Side-chain changes in a nanobody against a Streptomyces DUF3263 protein

The target was a DUF3263 domain-containing protein from Streptomyces.

Target sequence: MTLPDPEAGSPPPPAGEPAAVPCEPSVLQTIGIRYVLAVAARNLAPSARDRVIREDLGISPTAYFQLLNALLDSVDSLKVDPVTVYRLRRIRDSRREAREGDTP

Starting nanobody, numbered sequentially along the chain: QVQLQESGGGLVQAGGSLRLSCTTSGLTSNTLALSWFRQAPGEEREFVGAILRRSGRTDYADSVKGRFTISRDNAKNTFYLQMNSLKTEDTAVYYCAAEAIDRRTPTLVVDYWGQGTQVTVSS

Backbone model:
């Protein structure tokens, strides 16, 4: 019966073996990325937006905004819809500058 | 494990119709959409259309709008690509795919593919 301690000092990783590479987005125009970006671009009121997110995407608004924030900074979304990504980034940056505000 | 299996490909005359099926198993709550792609020899794989898993909303590439329709039968774990008014340029291997959220990054990925089914449209 082997001892419960795991093997300390793992063997070195194989030279030149990269981590698994995800699918290339330029081959894959995903409907999910387009819909996540399109919902944000519509500037819906919060209750209508949350309803659309749940009904169309089937995820919580919290998960949606986590995903949206990640997509806005990703190469994958730029490959799918660069115009919308750049527009949404400008809106986000403008809101961040307003929140930075002139609080004395 | 997610598995996708296409069927229904074959030879058909231009102007004809064909229905492809994709049987799914092992889909998780992270799966947001099911998609069809195609690849002609010497070309890159191109998007054909998709269906959002929860709402059933569909979207299509411009080249197939009005001719192709995606539908589903949840009782059979199957979704379909109905292809009408087929043209010789529709000749390709057709693949079904699952699009999912990877909550760790987070991001959206196409992380599972079927093996493909050949559609050949003769003039």
């Amino acid at each position: 019966m082997t001892l419960p301690d795991p093997e300390a000092g793992s063997p070195p990783p194989p030279a030149g073996e990269p981590a698994a590479v995800p699918c290339e987005p330029s081959v894959l125009q995903t409907i999910g990325i387009r819909y996540v970006l399109a919902v944000a671009a519509r500037n819906l009121a919060p209750s209508a937006r949350d309803r659309v997110i749940r009904e169309d995407l089937g995820i919580s608004p919290t998960a949606y905004f986590q995903l949206l924030n990640a997509l806005l900074d990703s190469v994958d979304s730029l490959k799918v819809d660069p115009v919308t990504v750049y527009r949404l980034r400008r809106i986000r940056d403008s809101r961040r500058e307003a929140r930075e505000g002139d609080t004395p | 494990q997610v598995q996708l299996q296409e069927s229904g490909g074959g030879l058909v005359q231009a102007g004809g119709s064909l229905r492809l099926s994709c049987t799914t198993s092992g889909l998780t709550s992270n799966t947001l959409a099911l998609s069809w792609f195609r690849q002609a020899p010497g070309e890159e794989r191109e998007f054909v259309g998709a269906i959002l898993r929860r709402s059933g909303r569909t979207d299509y590439a411009d080249s197939v709008k009005g001719r192709f329709t995606i539908s589903r039968d949840n009782a059979k774990n199957t979704f379909y690509l109905q292809m009408n008014s087929l043209k010789t340029e529709d000749t390709a291997v057709y693949y079904c795919a699952a699009e999912a959220i990877d909550r760790r990054t987070p991001t959206l990925v196409v992380d599972y593919w079927g093996q493909g089914t050949q559609v050949t449209v003769s003039s």

All structures and outcomes here came from computational prediction, and none was confirmed by experiment.

The first variant combined S55P in CDR2 with I101L in CDR3 and was disfavored by the calculation against the starting design, which remained the reference. Binder S55 had rested against target D56, and binder I101 against target L67. The variant could not be placed reliably on the target, so there were no new contacts to show which change was responsible.

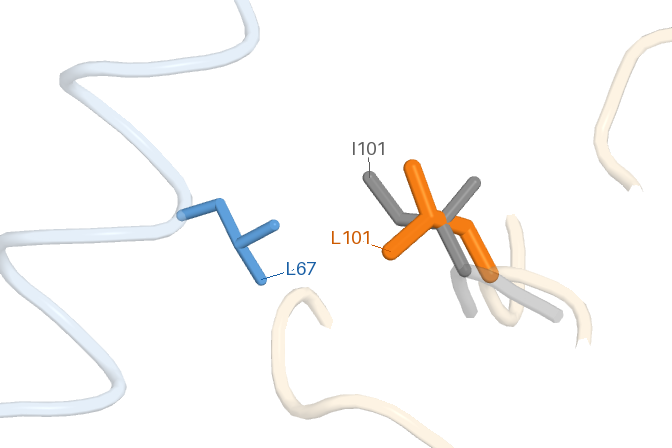
I101L near target L67, with the variant overlaid on the earlier pose, the old side chain gray, the new one orange and the target residue blue. These views use one predicted model apiece and draw its polar contacts as dashes; the text follows the consensus of the predictions, so the two can differ.

V110P and D111G, neighbors in CDR3, together raised the predicted affinity and gave a new reference. Proline gave up the valine's contact with target L28, which the glycine only grazed. The binder repositioned, gaining hydrogen bonds from its S55 to target D56 and from its D59 to target Y35. Framework F47 replaced binder L52 and D59 against target I31, and D59 lost a salt bridge to target R34. The benefit probably came from this reseating, since the new residues contributed little contact themselves.

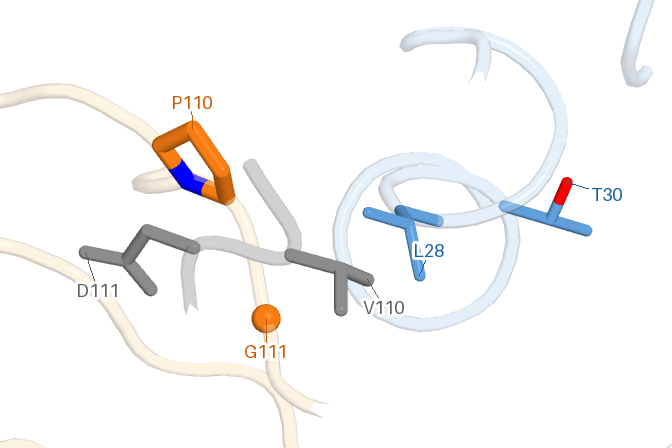
V110P and D111G with target L28 and T30.

With S55G in CDR2 and P106M in CDR3, the nanobody was less likely to bind, by the model. Glycine exchanged the serine's hydrogen bond to target D56 for one between its backbone and that of target E55. Methionine covered the same helical target residues as proline: A63, Q66 and L67. Despite some added packing elsewhere, hydrogen bonds from binder D59 to target Y35 and from binder R103 to target G58 disappeared, which may explain the decline.

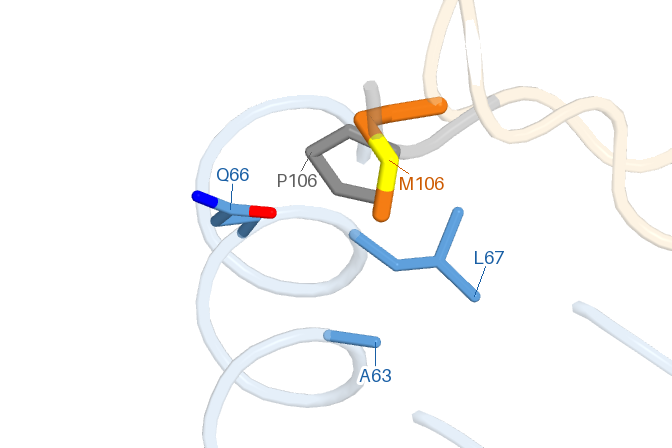
P106M beside target A63, Q66 and L67, with the old binder overlaid on the new pose.

R103Y alone, in CDR3, was predicted to weaken binding. Arginine had lain against target I59 while donating a hydrogen bond to the backbone of G58 in the same loop. Tyrosine kept only the I59 contact, and binder D59 again lost its bond to target Y35. Aromatic packing apparently did not make up for those polar links.

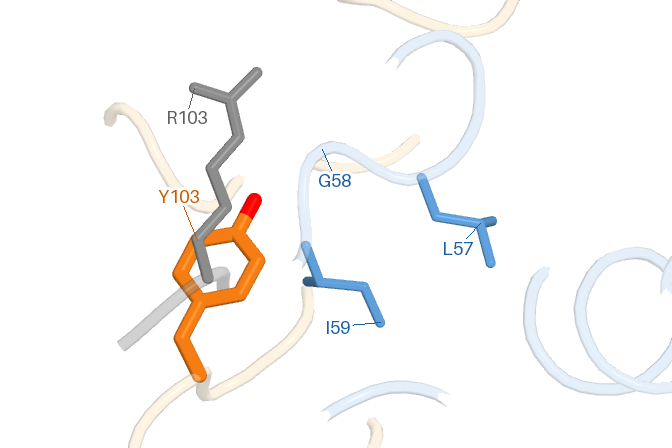
R103Y next to target L57, G58 and I59.

The pairing of L32R in CDR1 with L108F in CDR3 was far inferior by the score. Both leucines had occupied nonpolar surroundings, L32 against target L57 and L108 against target G32, I33 and L71. No dependable arrangement emerged for the variant. A charge at the first site or a rigid ring at the second could have been disruptive, but this pair did not separate them.

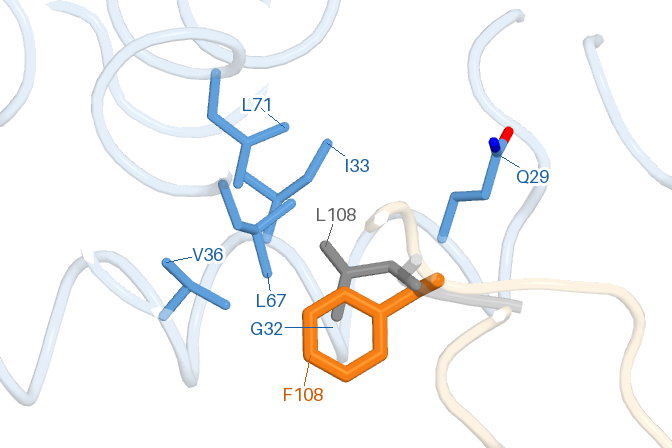
L108F among target Q29, G32, I33, V36, L67 and L71.

Predicted affinity was lower for the CDR2 changes R54Y and S55R. Binder R54 had hydrogen-bonded to the backbone of the target's own R54, whereas tyrosine lay along target D56, L57 and G58. The new R55 replaced the serine's hydrogen bond with salt bridges to target E55 and D56. Although these charges were complementary, the binder moved and its D59 came away from target Y35, a cost that may have outweighed them.

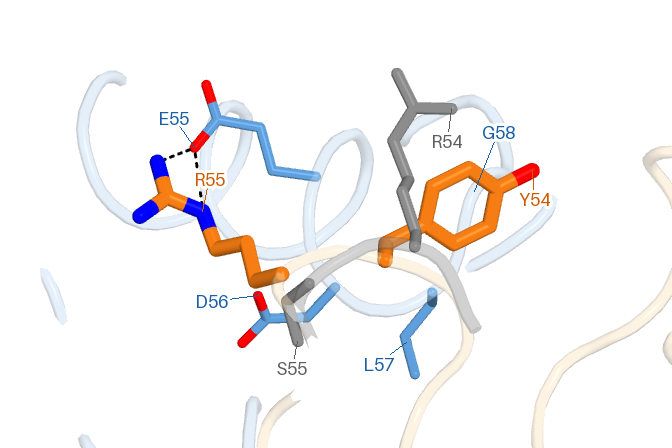
R54Y and S55R with target E55, D56, L57 and G58, the old binder superimposed on the new pose.

The calculation disfavored T107I in CDR3. Threonine had only brushed target L67, and isoleucine did no more, so the extra hydrophobic surface bought no packing. The pose changed, however, and binder D59 lost both its hydrogen bond and its packing with target Y35, suggesting an indirect effect.

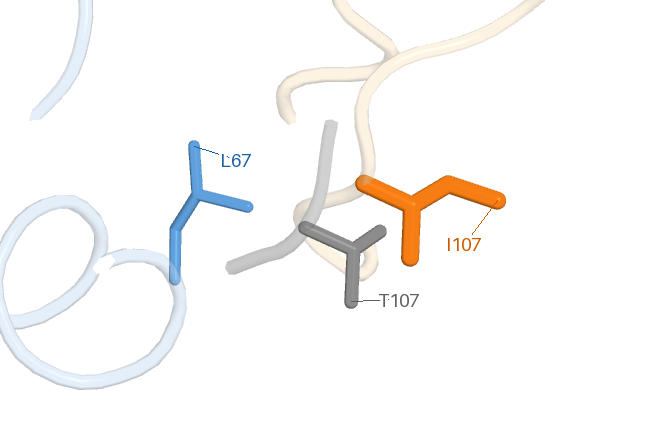
T107I near target L67.

A variant carrying S55G and P106N was predicted to bind more weakly. Asparagine stayed against target A63 and formed a hydrogen bond to Q66, but lacked the proline's contact with target L67, which binder I101 also lost. Glycine only skimmed target E55 and D56, and binder D59 no longer packed against target Y35. The new polar contact seemed a poor return for these losses.

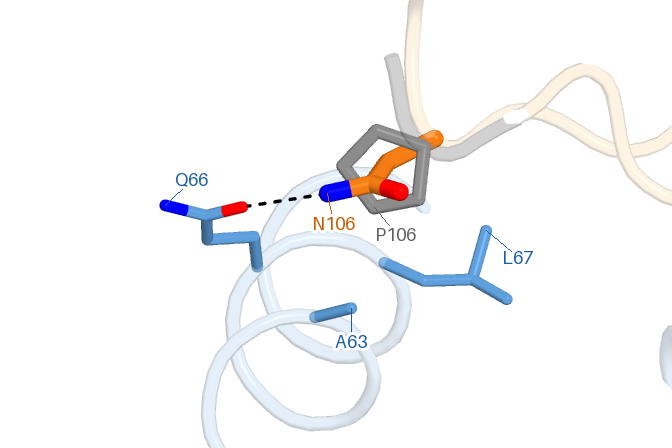
P106N with target A63, Q66 and L67.

L32D in CDR1 with T107L in CDR3 made binding far less likely, by the model. The variant had no trustworthy pose to inspect. In the reference, binder L32 met target L57, while binder T107 scarcely reached target L67. Burying a carboxylate against leucine is costly, making L32D a plausible cause, though it was not tested alone.

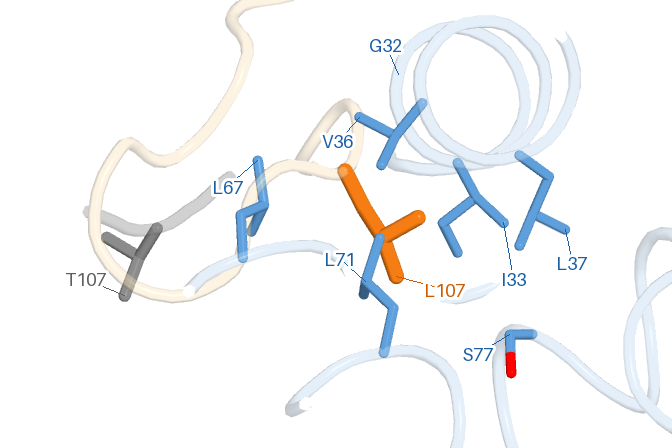
T107L with target residues including I33, V36, L67 and L71, the variant overlaid on the earlier pose.

R54A in CDR2 was predicted to strengthen binding and was carried into the reference. The arginine's hydrogen bond to the backbone of target R54 and its packing against target E55 gave way to light contacts along target residues 54 to 58, and the pose adjusted. These contacts did not explain the gain, although a small side chain may have let CDR2 settle more easily.

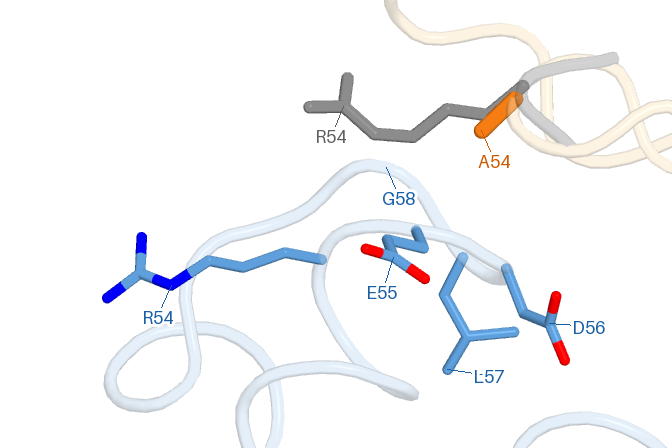
Binder R54A beside target R54 through G58, with the old binder overlaid on the new pose.

The charge reversal E99R in CDR3 was inferior by the score to this new reference. Glutamate had touched target L28 and hydrogen-bonded to the backbone of target G32; arginine turned to target Q29 and its backbone instead. As the binder shifted, its L32 and L108 gained packing, but framework W113 left target V27. The longer side chain may have fitted this helix less well.

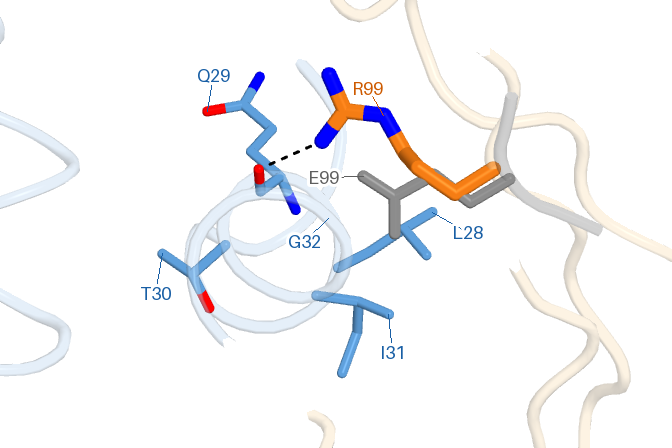
E99R alongside target L28 through G32.

Combining L52Y in CDR2 with R103Y lowered the predicted affinity sharply. Binder L52 had sat against target Y35 and D56, and binder R103 had still bonded to the backbone of target G58. The model found no convincing placement for the variant. R103Y had been less damaging alone, hinting at crowding by Y52, but that comparison involved an earlier reference.

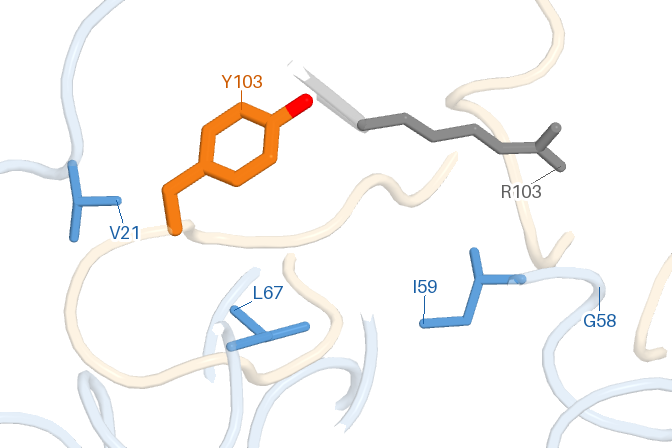
R103Y with target V21, G58, I59 and L67, the variant superimposed on the earlier pose.

R57F in CDR2 was strongly disfavored by the calculation. Arginine had formed a salt bridge with target D56, although it also lay near the like charge of target R42. Phenylalanine made no lasting contact, and in the altered pose binder S55 and D59 lost their hydrogen bonds to target D56 and Y35. The salt bridge therefore appeared to support the surrounding polar network.

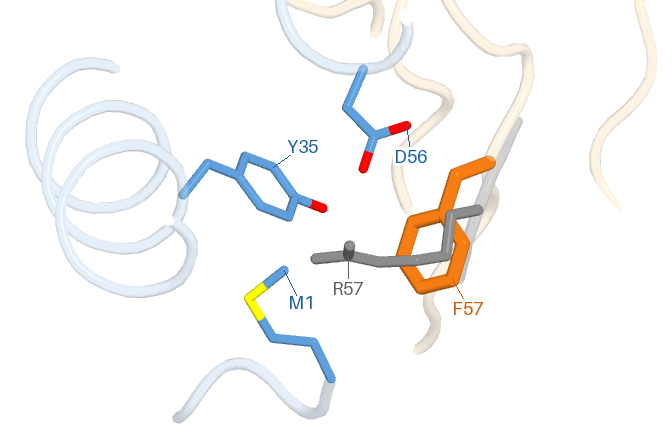
R57F with target M1, Y35 and D56.

E99L and P106M, both in CDR3, gave a variant that was superior by the score and became the reference. Leucine packed against target L28 and G32, giving up the glutamate's hydrogen bond but removing a charge from a largely nonpolar patch. Methionine retained target A63 and Q66, while the contact with target L67 passed to binder L108. In the shifted pose, binder R53 took over from R103 in bonding to the target G58 backbone, binder R57 moved clear of target R42, and binder L32 eased away from target L57. Neither change could be credited alone.

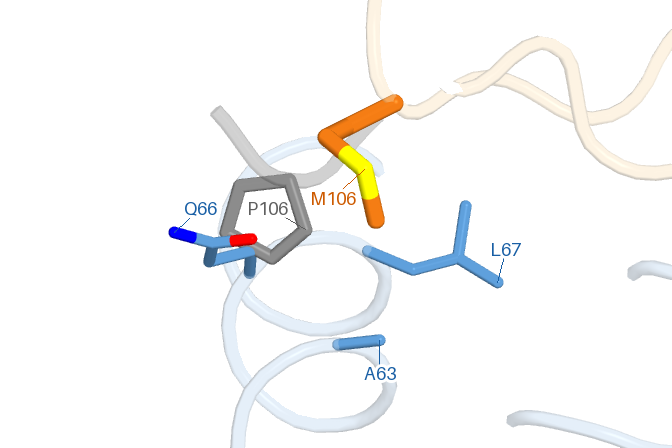
P106M next to target A63, Q66 and L67.

L32R by itself was predicted to weaken binding greatly. The leucine now made only glancing contact with target L57 and I59, yet arginine left the model without a reliable complex. Together with the earlier arginine and aspartate variants, this suggested that position 32 tolerated charge poorly, perhaps because of its hydrophobic neighbors.

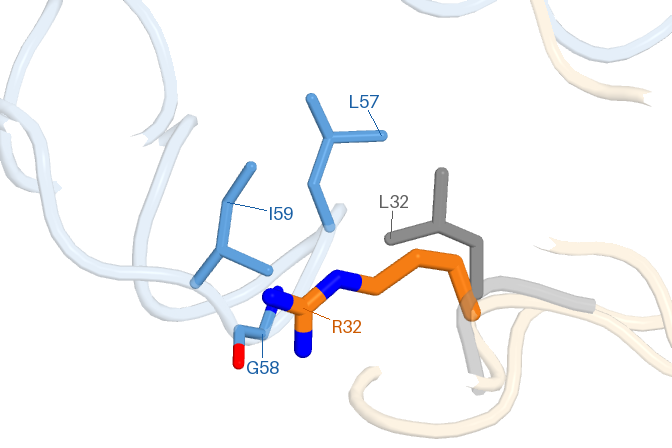
L32R near target L57, G58 and I59, with the variant overlaid on the earlier pose.

T31I in CDR1 left the predicted affinity essentially unchanged and was not retained. Neither threonine nor isoleucine engaged the target consistently, as expected for a position outside the interface. Binder L52 lost its contact with target D56 at no evident cost.

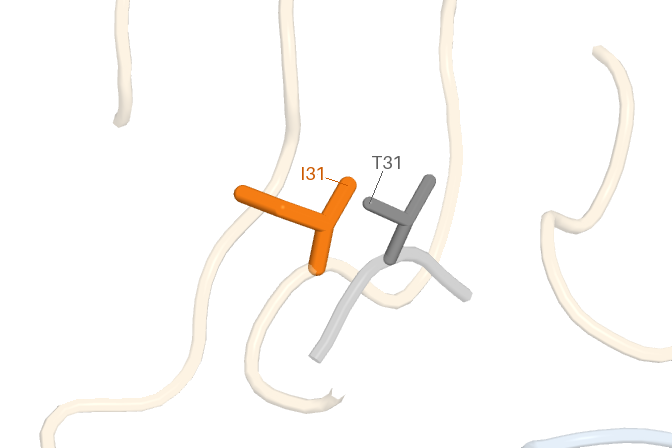
T31I, with no target residue near enough to be drawn.

The variant with T28I in CDR1 and S55G was much less likely to bind, by the model. Binder position 28 had no persistent target contact in either form. Glycine again traded the hydrogen bond to target D56 for a backbone bond to target E55, and binder R57 lost its salt bridge to D56 as well. Although binder L32 regained target L57, the loosened hold on D56 was the likeliest explanation.

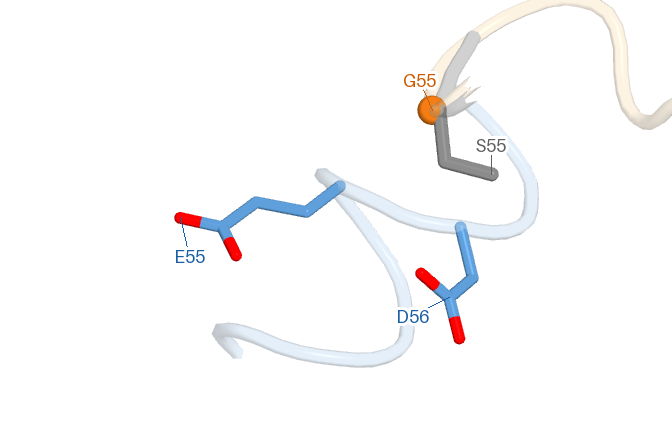
S55G beside target E55 and D56.

L52I with A54I, both in CDR2, was far inferior by the score. I52 kept the leucine's contacts with target Y35 and D56, while I54 pressed on target G58 where alanine had lightly skirted the segment. Hydrogen bonds from binder R53 to target G58 and from binder D59 to target Y35 were lost. Side chains branched close to the backbone may have crowded these bonds, though either change could have been responsible.

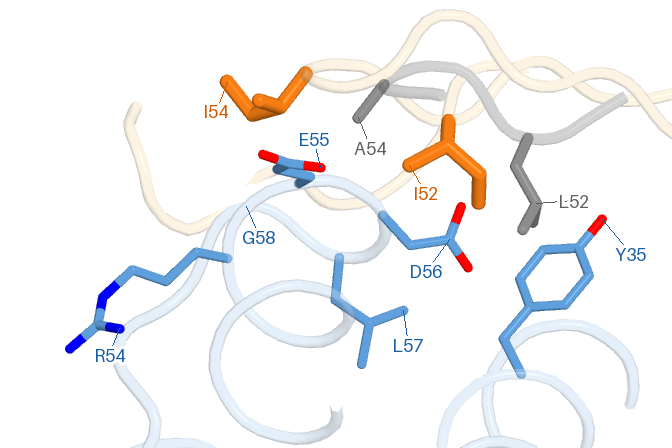
A54I and L52I with target Y35 and R54 through G58.

R103Y together with V109D in CDR3 was neither favored nor disfavored by the calculation, so the reference stood. Tyrosine settled against target A63, which arginine had only grazed, and binder position 109 stayed at the fringe of target Q29. Elsewhere, binder L32 regained target L57 and binder S55 bonded to the target D56 backbone, while binder L99 lost target G32. R103Y may have been tolerated here because the arginine no longer had a bond to target G58 to lose.

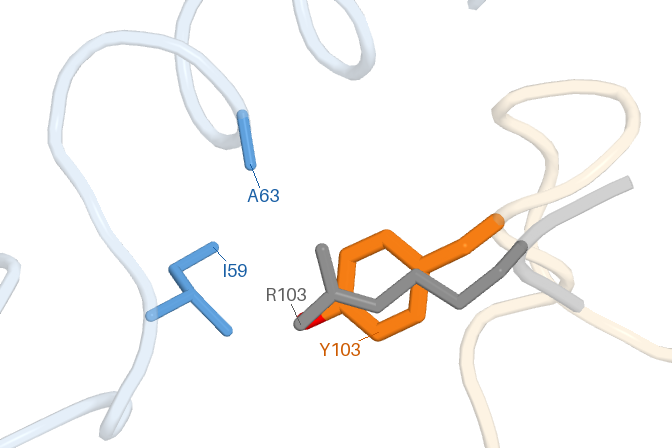
R103Y near target I59 and A63.

The best design overall carried R54A, E99L, P106M, V110P and D111G. Its predicted affinity was far higher than that of the start, and its interface was modelled with confidence.

Final sequence: QVQLQESGGGLVQAGGSLRLSCTTSGLTSNTLALSWFRQAPGEEREFVGAILRASGRTDYADSVKGRFTISRDNAKNTFYLQMNSLKTEDTAVYYCAALAIDRRTMTLVPGYWGQGTQVTVSS

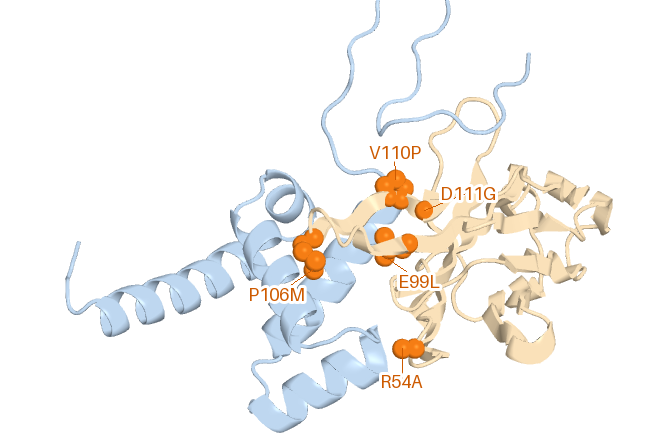
The whole final complex, with the target pale blue, the binder pale orange and the side chains that differ from the start as orange spheres.

The predictions favored a binder that met the target's helices with nonpolar side chains. Framework F37 and W113 covered target V27 and L28, and framework F47 met target I31. From CDR3, A97 and L99 added packing on target L28, I101 reached the target's loop residue I59, and M106 lay against target A63 and Q66. Binder L108 spanned target G32, I33, L67 and L71, with a backbone hydrogen bond to Q29.

Beside this surface, the predictions favored a polar network from CDR2: arginine at 57 and serine at 55 for target D56, aspartate at 59 for target Y35, and arginine at 53 for the target G58 backbone, accompanied by a small residue at 54 and leucine at 52. They argued against charge at binder position 32, arginine at 99, isoleucine at 107 and removal of the R57 salt bridge. Every variant that replaced S55 was also disfavored, though each carried a second change, and so was every variant that broke the hydrogen bond between binder D59 and target Y35.